Mutating a nanobody against a cupin type-2 domain-containing protein

The starting design was a 125-residue nanobody, modelled against a patch of strands and loops on a cupin type-2 domain-containing protein. All structures and binding effects described here came from computed models of the complex, not from measurement.

Target sequence: MGDTSVKKVESRHSPKGEMGQKYLASGVRVAMRLWEDEPPAEAKPASTRDYETVGFVLKGRAELHLEGQTILLNPGDSWLVPRGASHTYKILETFSAVEATSPVSSAHGRDEHEAPKGAKA

Starting nanobody: EVQLVESGGGLVQPGGSLRLSCAASGFTFSSNAMSWVRQAPGKGLEWIGRIYSKGTAYYNPSLKSLVTISRDNSKNTLYLQMNSLRAEDTATYYCAKPGGFVPVAPGSIDGLDYWGQGTTVTVSS

Here is the predicted structure of the unmutated complex.
């Protein structure tokens, strides 16, 4: 009846995408990603994605720049990036967070080409 | 100074159509989500929908079949197309934009810090 395969992913062994985020557990419709100790940095050009993202801050601080809004992300905060929303992050203090996406962010190459501003969502 | 100016309201018969416009200035329109909200006489505010800078729109499910939001970033203009209008669609219609520090979930009017004066639509025989 059910799937008996092991579903654990250890983050120290997880592959990284072009954005530096580690890909964690992935199901059919939802997948997790990890930002691990991202250093302070200015915001990259904004982009859009064809998936929605929720996240939870483990440590550090960042600004989410989303559709003309700036949202401060502190440890214990959660956030939403709706599908199709133009966004980027500015890392203020070394930042770690876990994210979940729907649909799966690593499938179909959704993350594999970090494009210049204005690229496909 | 952010300015939002709605236009295109007026009297329309039931079953009619109307397109509202919102002229925006004082901010980078092409990088900002925009929303439409309405208020019927004597009622509270009702969120109509939101459109993101690249054109993806989300709608109040109860109004989704009646409205279409669009934008022209080259003209700094937001539009609301309304079709098959009914008497209960009589309201003042506002365009709005979020402030700089508040995430705005779909369906929420919280964090909409900048509003136009509104344009009135009356649906009557």
């Amino acid at each position: 009846m059910g799937d008996t395969s092991v579903k654990k992913v250890e983050s120290r062994h997880s592959p990284k995408g072009e954005m530096g985020q580690k890909y964690l557990a992935s199901g059919v419709r939802v997948a997790m990603r990890l930002w691990e100790d991202e250093p302070p940095a200015e915001a990259k050009p904004a982009s859009t994605r064809d998936y929605e993202t929720v996240g939870f801050v483990l440590k550090g601080r960042a600004e989410l720049h989303l559709e003309g809004q700036t949202i401060l992300l502190n440890p214990g905060d959660s956030w939403l990036v709706p599908r199709g929303a133009s966004h980027t992050y500015k890392i203020l203090e070394t930042f770690s967070a876990v994210e979940a996406t729907s649909p799966v962010s690593s499938a179909h190459g959704r993350d594999e080409h970090e494009a210049p501003k204005g690229a496909k969502a | 100074e952010v300015q939002l100016v709605e236009s295109g309201g007026g009297l329309v018969q039931p079953g009619g159509s109307l397109r509202l416009s919102c002229a925006a200035s004082g901010f980078t329109f092409s990088s900002n989500a925009m929303s439409w909200v309405r208020q019927a006489p004597g009622k509270g505010l009702e969120w109509i929908g939101r459109i993101y800078s690249k054109g993806t729109a989300y709608y109040n499910p109860s109004l989704k079949s009646l409205v279409t939001i669009s934008r022209d970033n080259s003209k700094n203009t937001l539009y609301l197309q309304m079709n098959s209008l009914r008497a209960e669609d009589t309201a003042t219609y506002y365009c709005a934009k979020p402030g700089g520090f508040v995430p705005v979930a779909p369906g929420s009017i919280d964090g909409l810090d900048y509003w136009g004066q509104g344009t009135t639509v009356t649906v009557s025989s």

Residues are numbered sequentially along each chain, without an antibody numbering scheme. The nanobody leaned mainly on the first two of its binding loops, CDR1 and CDR2, which gathered around target E67. That glutamate took hydrogen bonds from the backbone of binder A33 and from both the backbone and side chain of S53. Binder S31 bonded backbone to backbone with target G68, Y52 lay against target E67, P82 and A85, and Y58 hydrogen-bonded to the backbone of target R83. In CDR3, P98 rested on target Q69. Each variant was built from the best design so far, the baseline, and compared with it.

The first variant, S31Y+S53A, changed the serines bonded to target G68 and E67. It was predicted to diminish binding and was dropped. No reliable pose emerged. Alanine lacks the hydroxyl that bonded to E67, and tyrosine is much bulkier than serine, so either mutation could have been responsible.

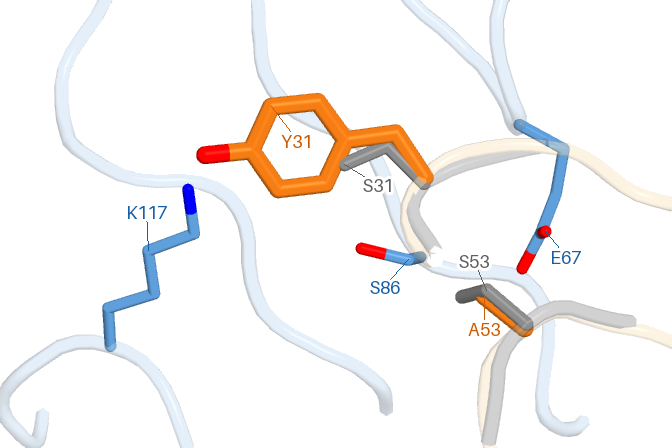
S31Y+S53A is laid onto the earlier pose near target E67, S86 and K117, with old side chains gray, new ones orange and target residues blue. Only one of the repeated predictions is pictured each time, with dashes for its possible hydrogen bonds; only those that persist from model to model count as bonds in the text.

F101S replaced a CDR3 phenylalanine that only grazed target I71. The mutation was predicted to boost binding and entered the baseline. The serine made no lasting contact, but the pose shifted, bringing binder K54 against target T48 and binder P106 against target P82. Removing a large, little-used ring may have let the nanobody settle more closely elsewhere.

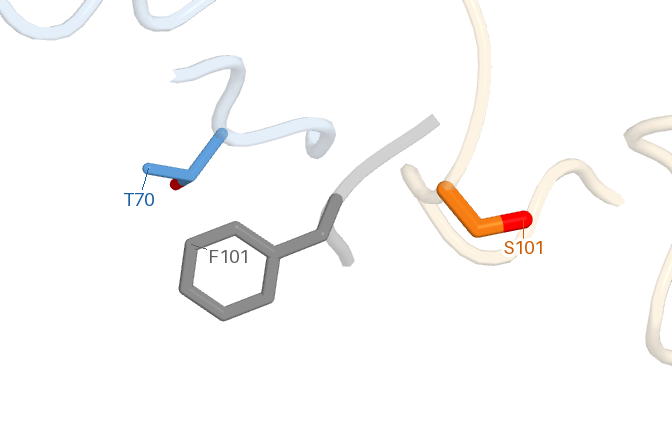
F101S is shown beside target T70.

S31L+P98T altered the serine bonded to target G68 and the proline resting on target Q69. Predicted binding diminished sharply, and the baseline stayed as it was. The complex could not be modelled with confidence. Proline restricts its backbone, so its loss may have loosened CDR3, although the leucine could also have contributed.

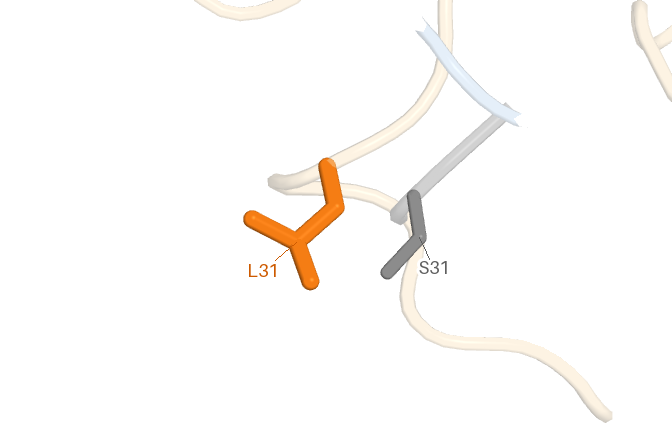
S31L is shown, with no target residue close enough to draw.

In A33P+T56R, the mutations fell on an alanine that touched and bonded to target E67 and a CDR2 threonine that lay against target G84. The pair was predicted to diminish binding greatly and was discarded, having given no dependable pose. Proline has no backbone NH to donate to a glutamate, while arginine may have been too long for the space beside G84.

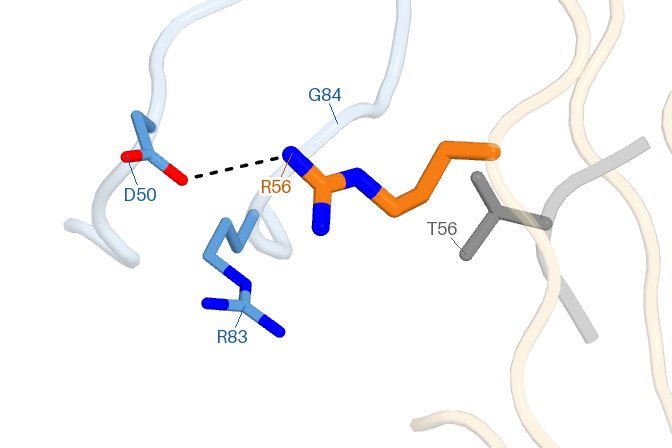
T56R is shown with target D50, R83 and G84.

S31K+P98L returned to the binder positions that met target G68 and Q69. This combination was also predicted to diminish binding severely, leaving the baseline unchanged and the variant's placement uncertain. Three larger residues had now been tried at position 31, but always alongside another mutation, so a need for serine there remained unproven.

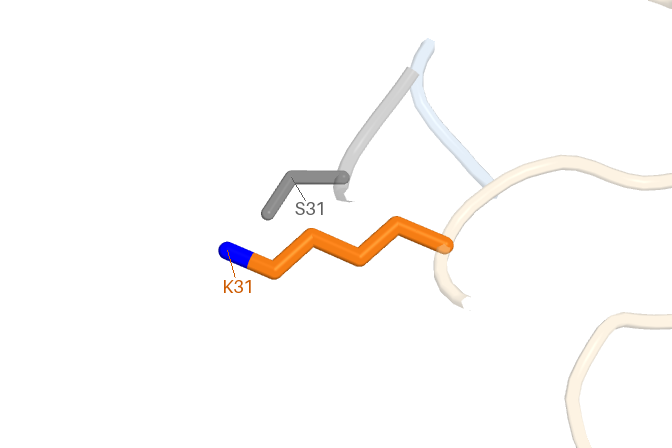
S31K appears without any target residue near enough to be drawn.

S53G+P98R removed the binder hydroxyl bonded to target E67 and put arginine in place of the proline on target Q69. Binding was predicted to diminish steeply, and neither mutation was kept. No convincing pose was found. A lost hydrogen bond and added flexibility in two loops were plausible causes, but could not be separated.

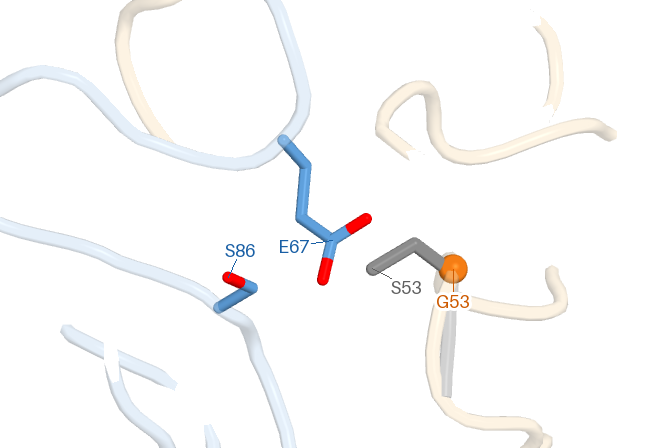
S53G is laid onto the earlier pose beside target E67 and S86.

Y52H+G100N changed a CDR2 tyrosine that by now covered target E67, P82, G84 and A85, and a CDR3 glycine that brushed target Q69. The variant was set aside because it was predicted to diminish binding greatly. Its pose was unresolved. The smaller, more polar histidine may have covered that surface poorly, or the loop may have needed glycine's freedom to bend.

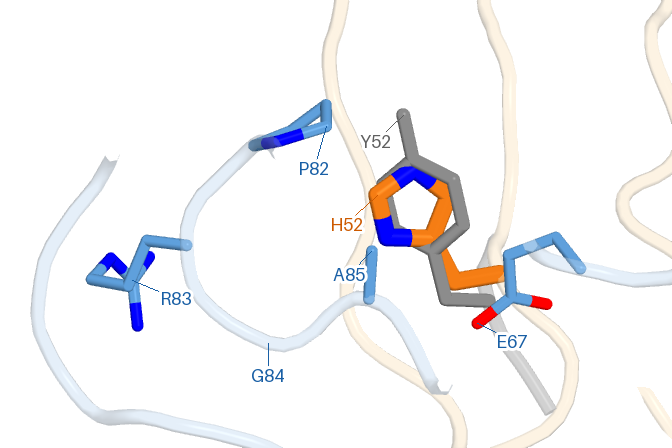
Y52H is shown among target E67, P82, R83, G84 and A85.

P98H changed only the proline that lay on target Q69. Alone, it was predicted to diminish binding sharply, so proline stayed. Once more there was no trustworthy pose. Threonine, leucine, arginine and histidine differ widely, yet every variant carrying one here fared badly, suggesting that the common problem was losing proline's compact ring or its hold on the loop's shape.

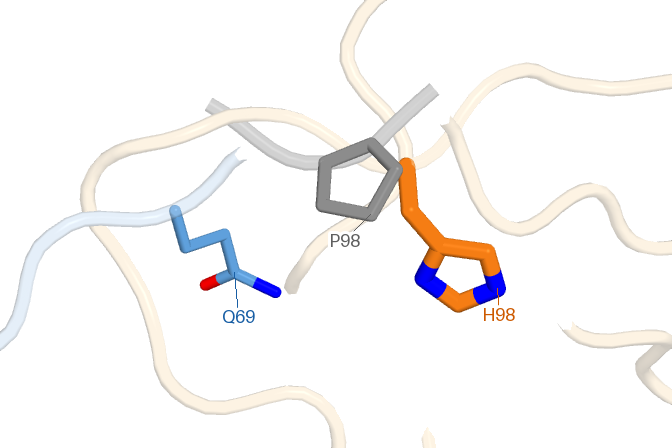
P98H is shown next to target Q69.

G100M gave a long side chain to the binder glycine that lightly touched target Q69. This was predicted to diminish binding, and glycine was retained. The methionine only skimmed target T70, while binder P106 lost its contact with target P82. A loss several residues away suggested that a side chain at position 100 disturbed the path of CDR3, as asparagine might also have done.

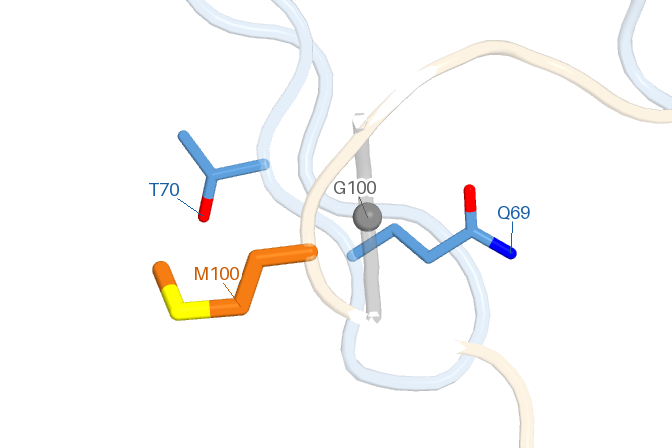
G100M is shown with target Q69 and T70.

N32Y+T56I replaced a CDR1 asparagine at the fringe of target E67 and G68, together with the threonine against target G84. Predicted binding was greatly diminished, and the baseline stood. The nanobody could not be placed reliably. Tyrosine might have crowded the backbone bonds made by its neighbours S31 and A33, but an effect of isoleucine could not be excluded.

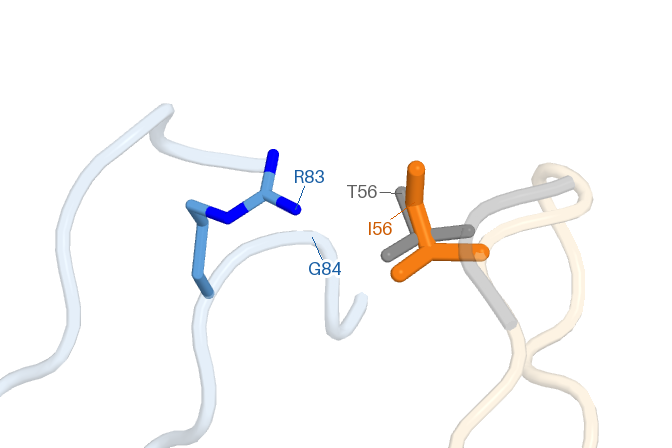
T56I is shown beside target R83 and G84.

A33R+K54S enlarged the alanine against target E67 and shortened the CDR2 lysine against target T48. Together they were predicted to diminish binding and were not adopted. With no credible pose, nothing showed that the arginine paired with the glutamate. Opposite charges need suitable geometry, and position 33 may have offered too little room; removing the lysine could also have mattered.

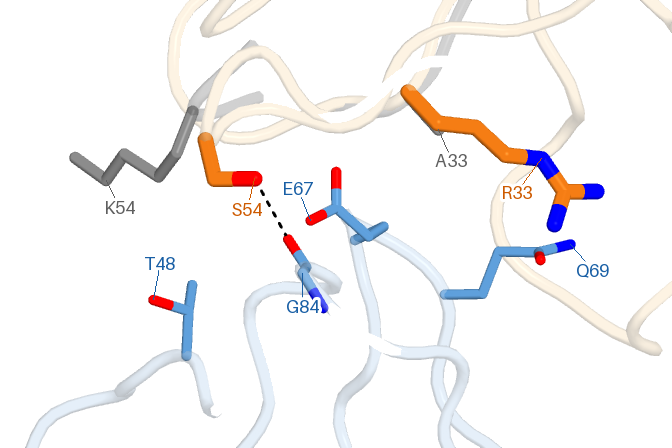
A33R+K54S is shown with target T48, E67, Q69 and G84.

Y58D exchanged the CDR2 tyrosine bonded to the backbone of target R83 for aspartate. The single mutation was predicted to diminish binding heavily, and tyrosine remained. The model gave no secure arrangement of the two proteins. Aspartate was probably too short to reach the same backbone, and the nearby arginine's charge apparently did not compensate.

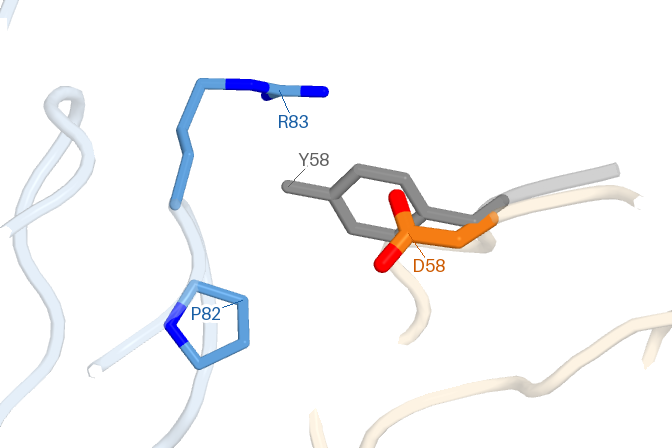
Y58D is shown near target P82 and R83.

T56V+P103V placed valines at the threonine touching target G84 and at a CDR3 proline with no stable target contact. The pair was predicted to boost binding and became the baseline. V56 still lay against G84, while V103 now nestled against target L66, I71 and L80. The pose shifted, and the backbone of binder G100 gained a hydrogen bond to target Q69. Covering these hydrophobic strand residues with a nonpolar side chain was a likely source of the gain, though neither valine was tested alone.

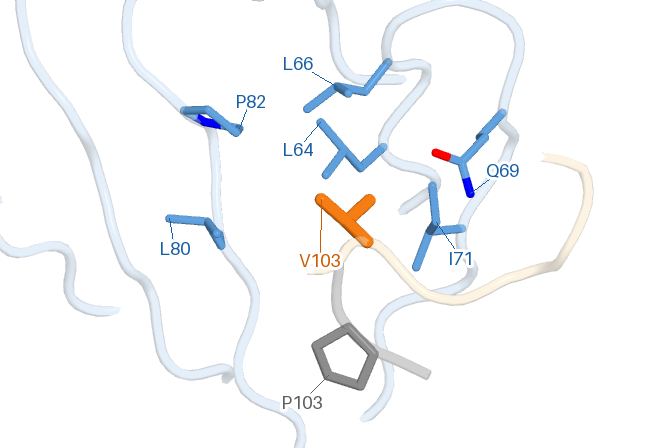
P103V is shown among target L64, L66, Q69, I71, L80 and P82.

Y59Q altered a CDR2 tyrosine that had no persistent contact with the target. It was predicted to boost binding and was carried forward. The glutamine made no such contact either, so the contacts did not explain the improvement.

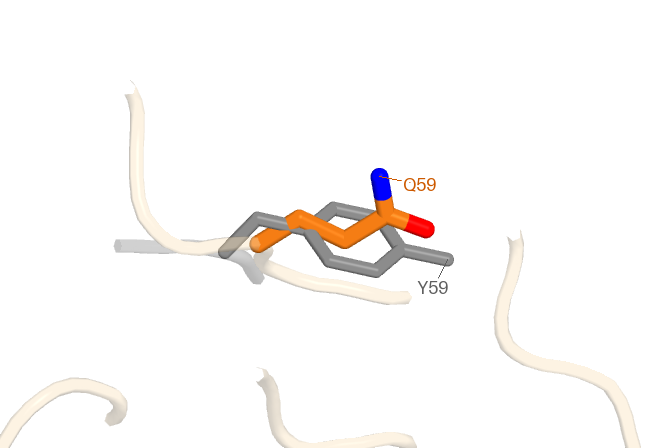
Y59Q is shown, with no target residue within drawing distance.

A105R+G107D introduced opposite charges into CDR3, at an alanine that grazed target L80 and a glycine with no regular target partner. A boost in binding was predicted, and both mutations joined the baseline. R105 still only brushed L80 and D107 found no steady partner on the target, but the backbone of binder G99 gained a hydrogen bond to target Q69. The benefit may have come indirectly through loop shape, and could not be assigned to either mutation.

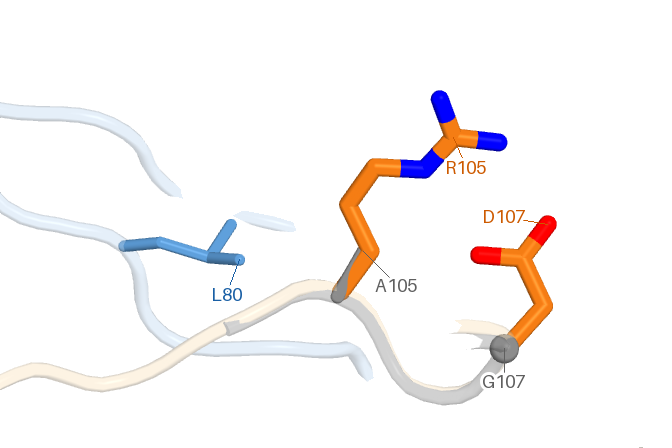
A105R+G107D is shown beside target L80.

P106Q replaced the CDR3 proline that lay against target P82. It was predicted to diminish binding greatly and was rejected. The glutamine did not hold that contact, and the backbone hydrogen bonds from binder G99, G100 and V102 to target Q69 all disappeared. The proline therefore seemed both to supply nonpolar packing and to brace the loop in a shape that suited Q69.

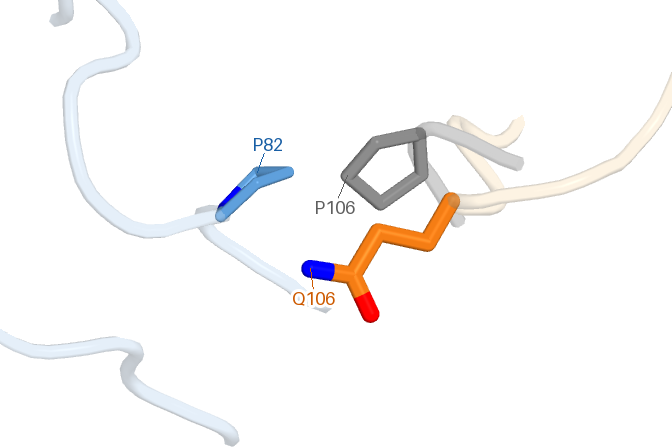
P106Q is shown next to target P82.

The best design overall carried F101S+T56V+P103V+Y59Q+A105R+G107D. Its interface was modelled with confidence, and together the mutations were predicted to boost binding greatly over the start.

Final nanobody: EVQLVESGGGLVQPGGSLRLSCAASGFTFSSNAMSWVRQAPGKGLEWIGRIYSKGVAYQNPSLKSLVTISRDNSKNTLYLQMNSLRAEDTATYYCAKPGGSVVVRPDSIDGLDYWGQGTTVTVSS

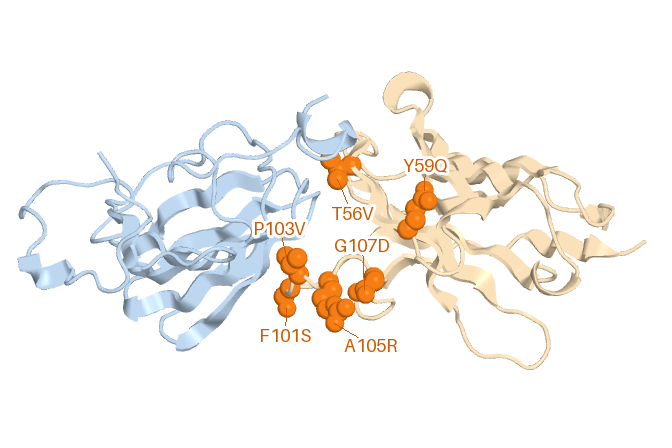
The whole final complex is shown with the target pale blue, the binder pale orange and side chains that differ from the start as orange spheres.

For this target, the predictions favored a binder that met the E67 to Q69 stretch with hydrogen bonds, largely from its backbone. Binder S31 paired with target G68, a small alanine at 33 and a serine hydroxyl at 53 served target E67, and the backbones of G99, G100 and V102 engaged target Q69. Along the target loop from P82 to A85, they favored tyrosines at binder positions 52 and 58 and a compact residue such as valine at 56, with K54 resting on target T48. A nonpolar valine at 103 suited the patch formed by target L66, I71, L80 and P82.

The predictions also favored keeping the residues likely to shape CDR3: glycine at 100 and prolines at 98 and 106, although P98 was no longer among the final contacts. Serine was preferred to phenylalanine at 101, and Q59, R105 and D107 were retained without firm contacts of their own. The clearest things to avoid were replacing either of those prolines, shortening Y58 to aspartate and adding bulk at 100. Larger residues at 31 to 33, histidine at 52 and loss of the hydroxyl at 53 also looked unfavorable, on the weaker evidence of paired mutations.